The target is a MerR family transcriptional regulator from Actinomycetes.

Target sequence: MDEQSRGVFAISVAAGMASMQVQNLRVYERKGLLEPDRTAGGTRLYSPADVERLRRIGELLDEGLNLAGVAKVLDLEEQVSQLAEGSPSRAVNPRPGPGASRIQPR

Starting minibinder sequence: PKTYWFLLIDKDSGALIVTDPLEISEEEMNKQVRFYEANNILVIVFESEEEFLRAKEEYERRLQ

Folding the sequences together gives this model.
């Protein structure tokens, strides 16, 4: 179970943790930057990952981006992260160390 | 500081964004307005809850 994606914080708590006005979290959600969990009664719950994303949104806004720009940067950051972690191995013969394996077609 | 109600409409979708009133300075209110305007949100600020609710109900009626 991924606890970083599980909603645990009420909106006021999440906003406080990210040093933001509560109402701006609703704007971010409307603009598609954030999708918090909901209780059965419809109350929003924010995960630790949501709070981290909110902090990043705040940093990018402080750099002078609007939310459309923020969305693009966040998307690019995710793509870069995926390339660094799960990109297809270059089929390259690595400098072999003991037990190191690097696949390179010749 | 004064209490301000914000009627926010996402201009991309026409959707109403429901928020609570804020008790903030006029300078802070103007900063919030500029933020909404920079993000394609139509904003109307009210200093009266009654006027806000009337405008909100009118807009909600148009959505039906």
């Amino acid at each position: 179970m991924d606890e970083q994606s599980r909603g645990v914080f009420a909106i006021s708590v999440a906003a406080g943790m990210a040093s933001m006005q509560v109402q701006n979290l609703r704007v971010y959600e409307r603009k598609g930057l954030l999708e918090p969990d909901r209780t059965a009664g419809g109350t929003r719950l924010y995960s630790p990952a949501d709070v981290e994303r909110l902090r990043r949104i705040g940093e990018l806004l402080d750099e002078g981006l609007n939310l459309a720009g923020v969305a693009k940067v966040l998307d690019l950051e995710e793509q870069v992260s995926q390339l660094a972690e799960g990109s297809p191995s270059r089929a390259v013969n690595p400098r072999p160390g003991p037990g190191a394996s690097r696949i390179q077609p010749r | 500081p004064k209490t301000y109600w914000f009627l926010l409409i996402d201009k991309d979708s026409g959707a109403l964004i429901v928020t609570d009133p804020l008790e903030i300075s006029e300078e802070e209110m103007n900063k919030q307005v500029r933020f909404y305007e920079a993000n394609n949100i139509l904003v109307i600020v009210f200093e009266s809850e009654e006027e806000f609710l009337r405008a909100k109900e009118e807009y909600e009626r148009r959505l039906q």

All structures and changes in binding described here came from a prediction model and its rating of the interface, with nothing measured experimentally.

## Variant 1: F35I

The binder substitution F35I ranked worse than the starting design, which stayed on as the parent. F35, in the binder's first helix, had rested against target N24, L61 and L67, whereas the isoleucine variant could not be placed with confidence. A shorter, β-branched side chain probably covers those two leucines less well than an aromatic ring.

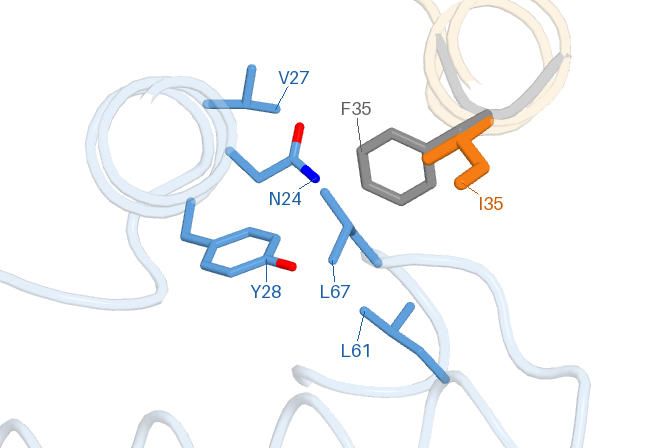
F35I laid onto the parent's pose, with the old side chain in gray, the new one in orange and target N24, V27, Y28, L61 and L67 in blue. Each close-up shows one of several predicted models, with close polar atoms joined by dashes; a bond that most other predictions lack is treated as absent in the text.

## Variant 2: A15R

A15R was predicted to be strongly deleterious. In the parent, this loop alanine lay against target R30, and with arginine there the model found no reliable binding arrangement. The likely problem was a long, positively charged side chain placed directly beside another.

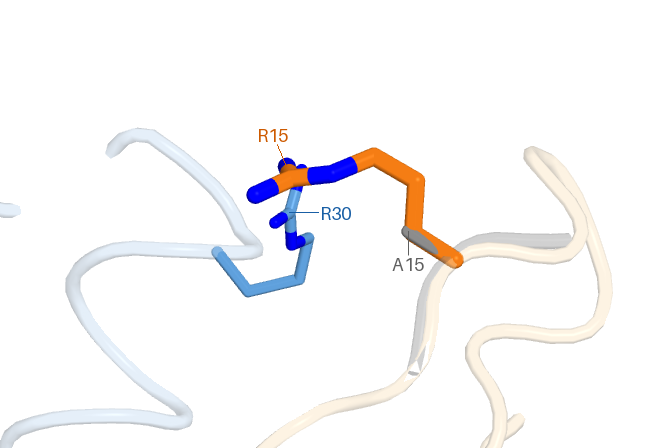
A15R superimposed on the parent's pose, beside target R30.

## Variant 3: A38H

A38H was inferior to the parent by the score. A38, in the binder's first helix, only grazed target N66, yet the histidine variant gave no trustworthy complex. With so little interaction to lose, the contacts do not explain this result.

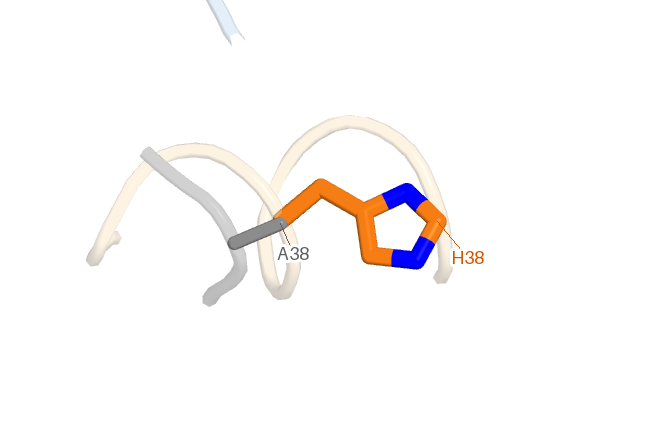
A38H in close-up, with no target residue near enough to be drawn.

## Variant 4: I17E

With I17E, the binder was predicted to bind much more tightly, and this variant became the parent. The loop isoleucine had lain across target R26, V27 and R30. Glutamate kept only the contact with R30 but added a salt bridge to it, suggesting that this arginine-rich patch is better served by a negative charge than by hydrocarbon.

Contacts also appeared elsewhere, between binder V18 and target R26, binder L22 and target Q21, and binder Y36 and target N24. These may have contributed to the gain.

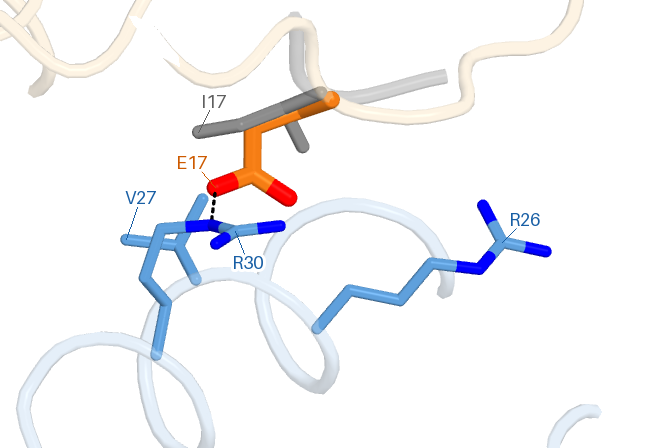
I17E with target R26, V27 and R30, the old binder laid onto the new pose.

## Variant 5: D10E

D10E ranked far worse than the new parent. D10, on the binder's first strand, had leaned on target R30 and formed a salt bridge with target K31. The glutamate variant had no dependable pose despite keeping the charge. One extra methylene may be enough to carry the carboxylate out of position, so even a conservative substitution can be costly.

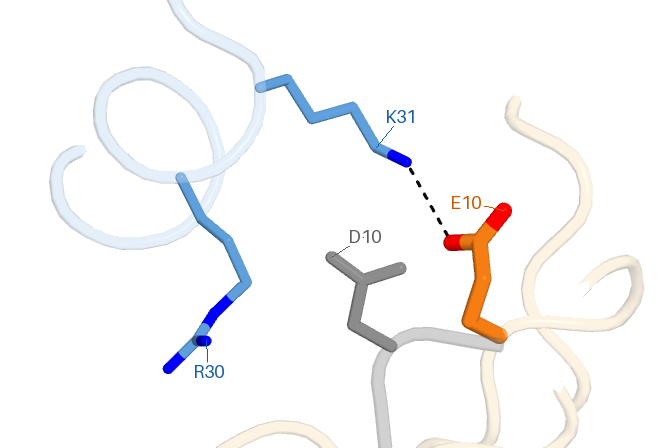
D10E shown with target R30 and K31.

## Variant 6: D20E

D20E was predicted to strengthen binding and was carried forward, making I17E+D20E the parent. The aspartate in this binder loop had scarcely reached target Q23 and R26. Glutamate formed a salt bridge with R26 and a backbone hydrogen bond to Q23. Here the extra methylene seems to have supplied missing reach, whereas at binder position 10 the aspartate already met its partner.

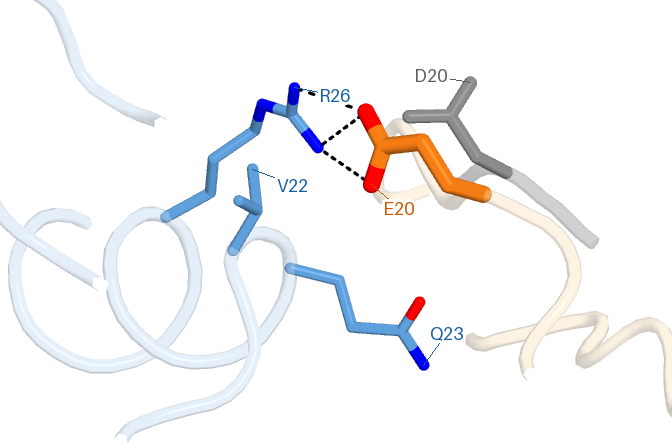
D20E alongside target V22, Q23 and R26.

## Variant 7: V18P

V18P was predicted to weaken binding greatly. Binder V18, a loop residue, had both nestled against target R26 and made a backbone hydrogen bond to it, while proline kept only a glancing contact. Proline lacks an amide hydrogen and restricts the backbone's shape, and either property could account for the missing bond.

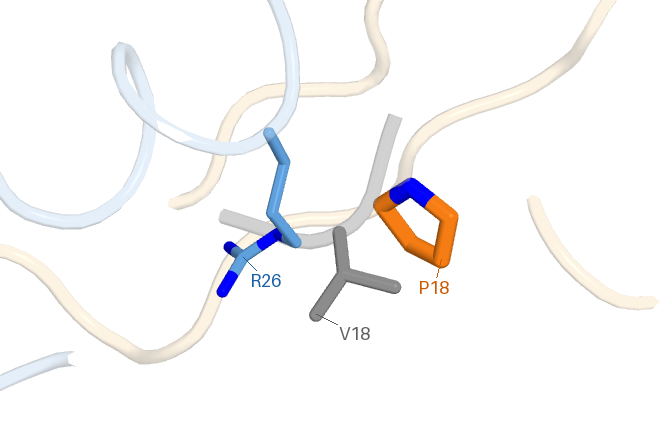
V18P next to target R26.

## Variant 8: N40W

By the score, N40W was far inferior to the parent. Asparagine and tryptophan alike made only marginal contact with target K31 from this binder loop, but the variant lost the salt bridge between binder D12 and that lysine. The bulky indole may have disturbed the arrangement around K31 while offering no useful contact of its own.

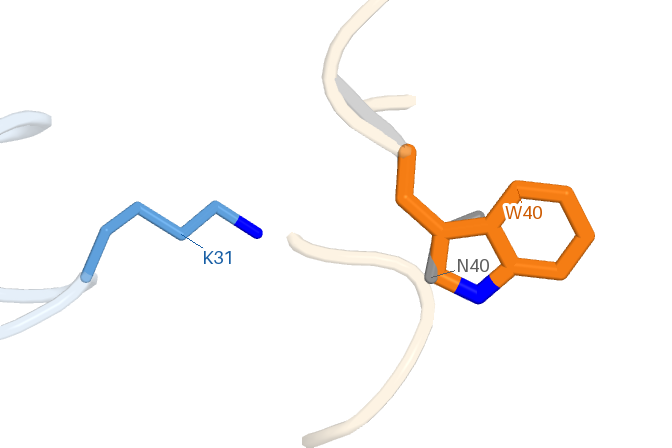
N40W in close-up with target K31.

## Variant 9: T19W

The T19W variant was predicted to bind much more weakly. T19 had sat against target Q23, between binder loop residues V18 and E20, both of which engaged target R26. With tryptophan, the model could not settle on a bound position, plausibly because so large a ring does not fit where the loop runs close to the target helix.

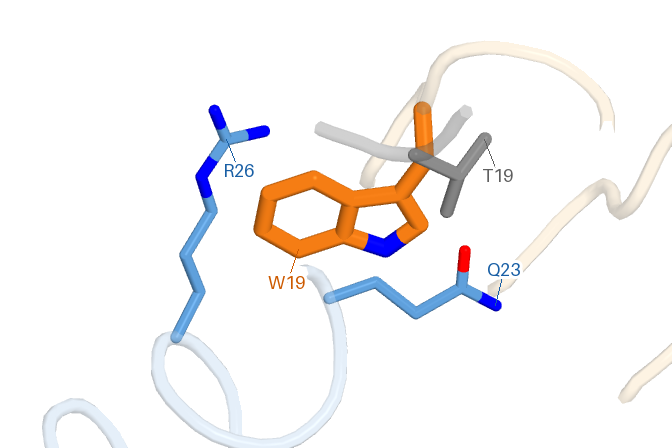
T19W shown with target Q23 and R26.

## Variant 10: T19H

T19H ranked far below the parent. Threonine's contact with target Q23 gave way to an uncertain complex from which no new contacts could be read. Since histidine and tryptophan fared alike, this binder position appears to prefer a compact side chain to a ring, although threonine's β-branching might also help shape the loop.

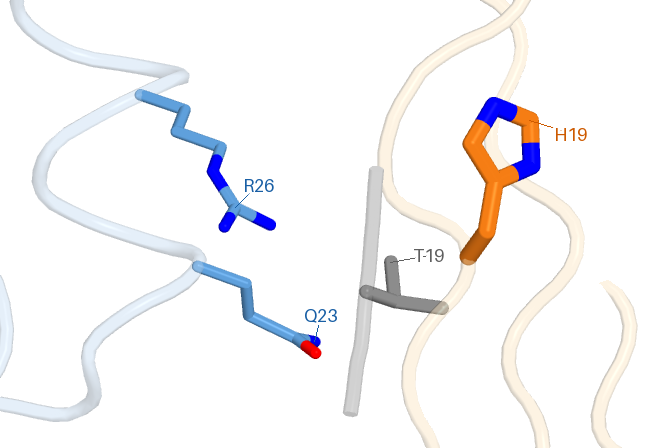
T19H shown with target Q23 and R26.

## Variant 11: D10R

D10R was predicted to be highly deleterious. It removed the binder carboxylate that had paired with target K31 beside target R30, and no credible docking remained. Charge reversal would be expected to turn attraction into repulsion, and arginine also adds length at a position where even glutamate was poorly tolerated.

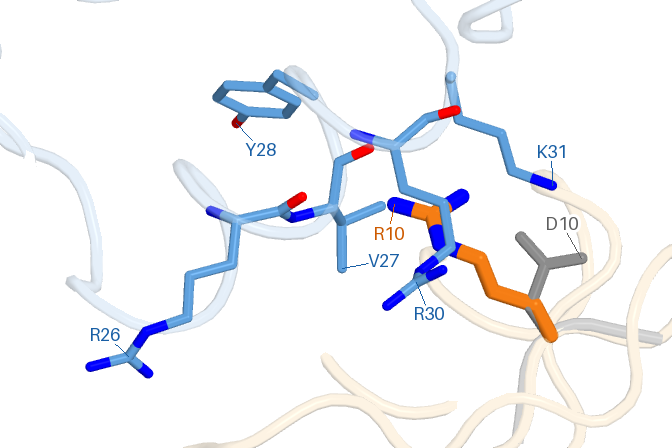
D10R laid onto the parent's pose, with target R26, V27, Y28, R30 and K31.

## Variant 12: L22V

For binder L22V, the prediction was much weaker binding. Leucine, on the second strand, had packed against target Q21, whereas valine merely brushed target Q21 and Q23. The backbone hydrogen bond from binder E20 to target Q23 also disappeared. Leucine's reach may therefore matter both for its own contact and for keeping the adjoining loop seated.

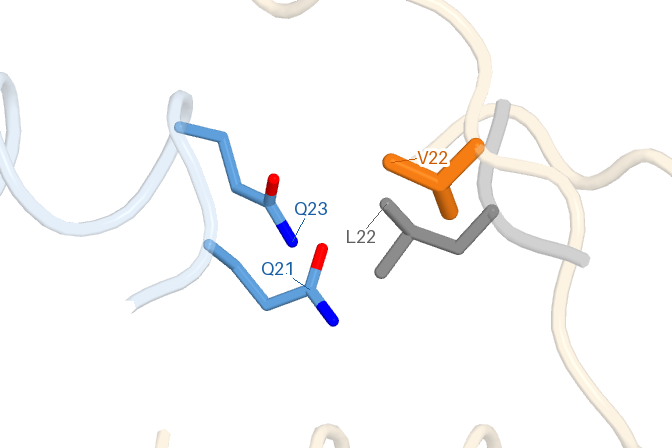
Binder L22V near target Q21 and Q23.

## Variant 13: D10L

D10L was far inferior by the score. Leucine still lay against target R30 but could not form a salt bridge with target K31, and binder D12 lost its bridge to that lysine too. Binder E17 also shifted its packing from target R30 to target R26. Taken with D10E and D10R, this suggests that the position needs both a negative charge and a short side chain.

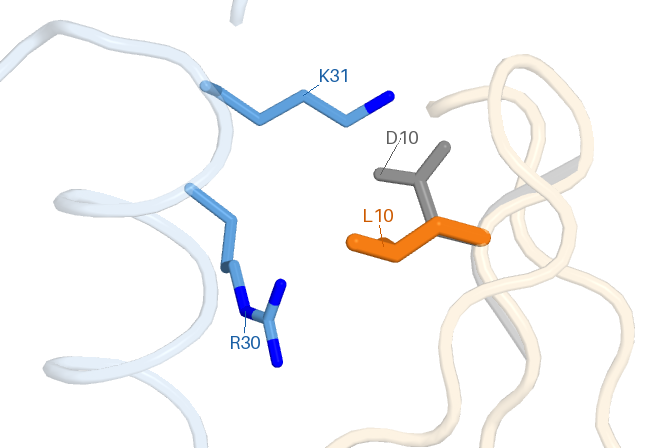
D10L beside target R30 and K31.

## Variant 14: N39H

N39H was predicted to weaken binding sharply. From the binder's first helix, N39 had made a backbone hydrogen bond to target K31, while also contacting target L67 and hydrogen bonding to its backbone. The histidine variant could not be positioned reliably. Histidine can form hydrogen bonds, but its ring probably cannot reproduce the geometry of the smaller amide.

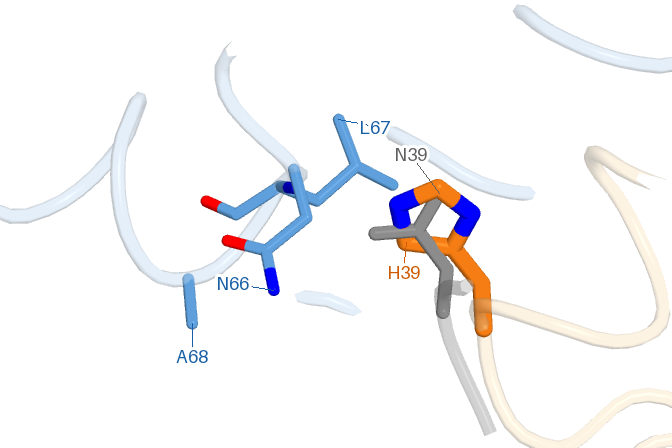
N39H with target N66, L67 and A68.

## Variant 15: A15K

A15K ranked much worse than the parent. Like alanine, the lysine touched target R30, but it brought a positive charge close to that arginine, and binder I41 lost its contact with target K31. Repulsion would explain both this result and A15R, though bulk could also contribute, since both replacements were long as well as basic.

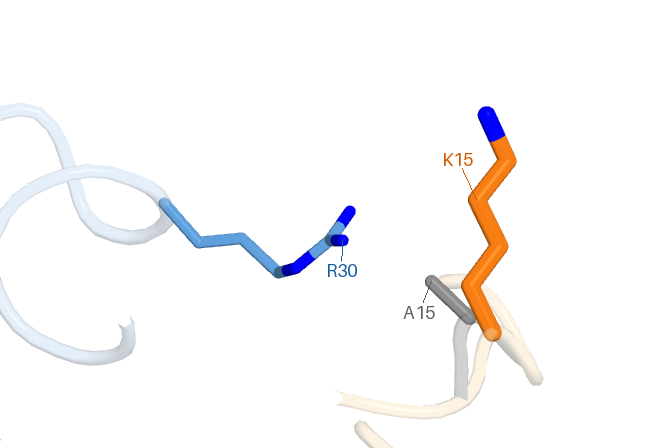
A15K and target R30, with the old binder laid onto the new pose.

## Variant 16: E17Q

E17Q was predicted to be strongly deleterious. Binder E17 had held target R30 through packing and a salt bridge, and the glutamine variant yielded no convincing complex. Because glutamine is nearly the same size and shape as glutamate, this comparison points to charge as the important feature.

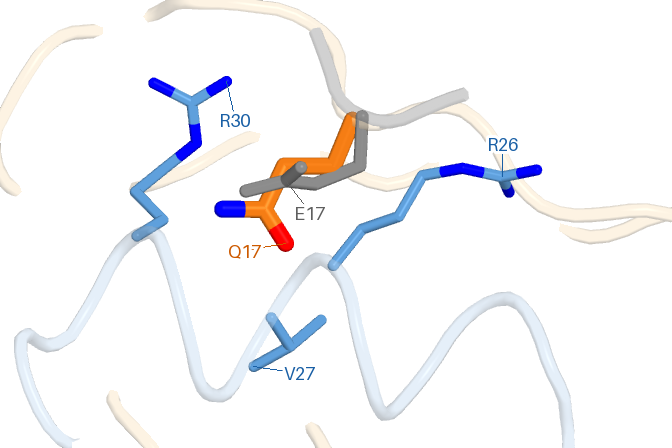
E17Q superimposed on the parent's pose, with target R26, V27 and R30.

## Variant 17: E17L

With E17L, predicted binding was far weaker. Leucine stayed in contact with target R30 but gave up the salt bridge, and a new contact between binder F35 and target V27 did not compensate. Isoleucine, glutamine and leucine had now all ranked well below glutamate here, consistent with a need for the ion pair.

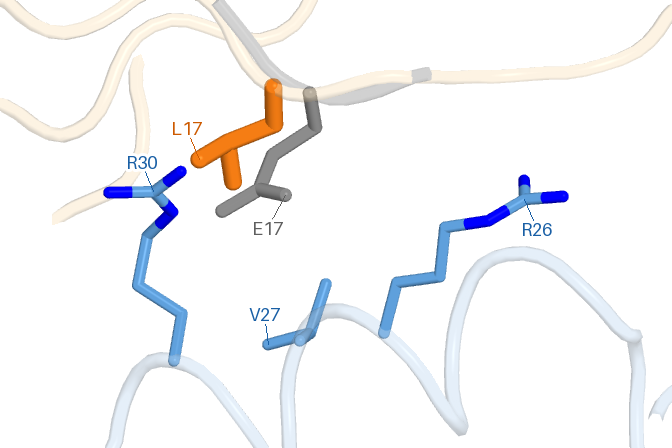
E17L among target R26, V27 and R30.

## Variant 18: Q32S

Q32S ranked far worse than the parent. Q32, in the binder's first helix, had hydrogen bonded to target N24, while serine only skimmed target Q21. Binder F35 also lost its contact with target N24, and binder E20 its backbone hydrogen bond to target Q23. Serine is polar but was presumably too short to span the gap, which may have loosened the surrounding interface.

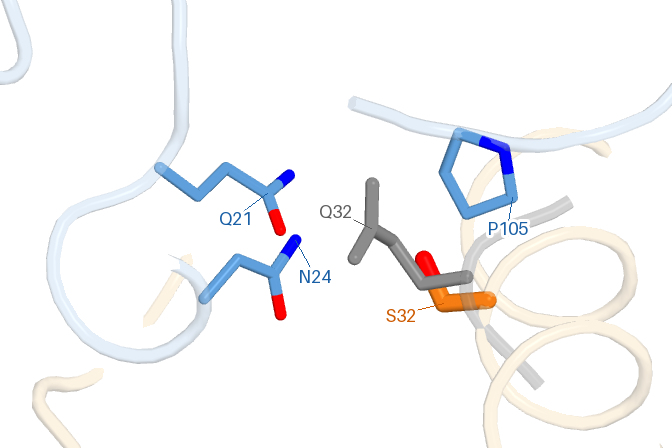
Q32S shown with target Q21, N24 and P105.

## Variant 19: A38E

A38E was predicted to be neutral, and the parent was kept. Glutamate, like alanine, made only slight contact with target N66. An added negative charge apparently brought no benefit without a basic partner nearby. The contacts leave it unclear why this binder position accepted glutamate when histidine had ranked worse in the starting design.

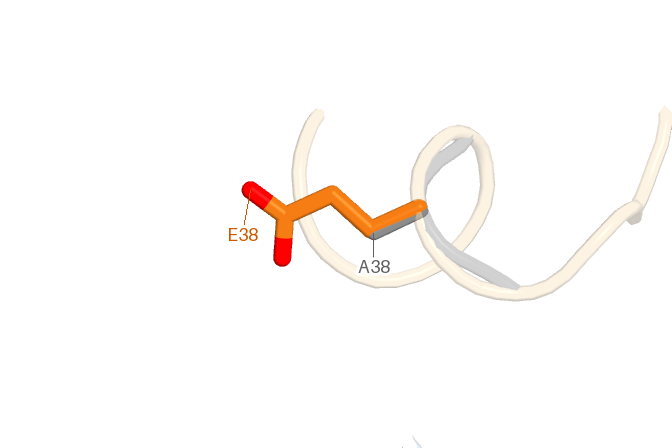
A38E in close-up, with no target residue near enough to be drawn.

## The best design and what the target wants

The best design overall was I17E+D20E, which ranked far better than the starting design and had a confidently predicted interface.

Final sequence: PKTYWFLLIDKDSGALEVTEPLEISEEEMNKQVRFYEANNILVIVFESEEEFLRAKEEYERRLQ

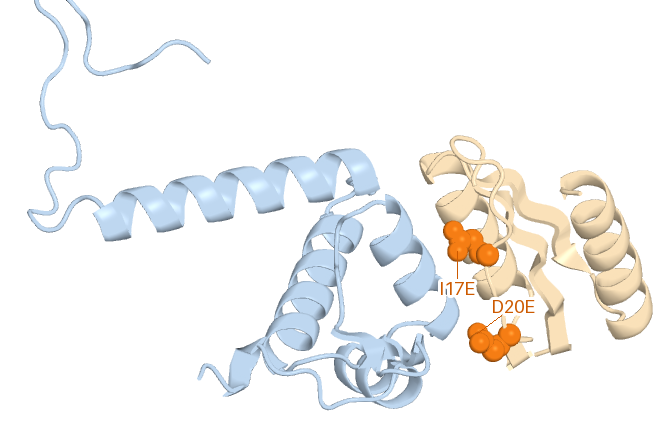
The whole final complex, with the target in pale blue, the binder in pale orange and the side chains changed by I17E+D20E as orange spheres.

The predictions favor a binder that meets the target's basic helix face, formed by R26, R30 and K31, with well-placed acidic side chains. Binder E17 paired with target R30, binder E20 with target R26, and binder D10 and D12 with target K31. Length mattered along with charge, since position 10 preferred aspartate and position 20 preferred glutamate. Between these acids, the favored binder residues were a small alanine at 15, a compact threonine at 19, and a valine at 18 with its backbone hydrogen bond to target R26.

On the binder's helix, the predictions favor an aromatic F35 against target N24, L61 and L67, and amides of suitable length for hydrogen bonding, with Q32 reaching target N24 and N39 reaching the backbone of target L67. On the second strand, leucine at 22 had the reach to meet target Q21. Binder Y36 hydrogen bonded to target Q23 and N24, and binder I41 lay against target V27 and K31, but these two positions and D12 were never varied, so their preferences are untested.

The predictions argue against basic residues at binder positions 10 and 15, uncharged ones at 10 and 17, proline at 18, and shorter side chains at 22, 32 and 35. The rings tried at 19, 38, 39 and 40 were also unfavorable, even at 38 and 40, where the original residues hardly met the target.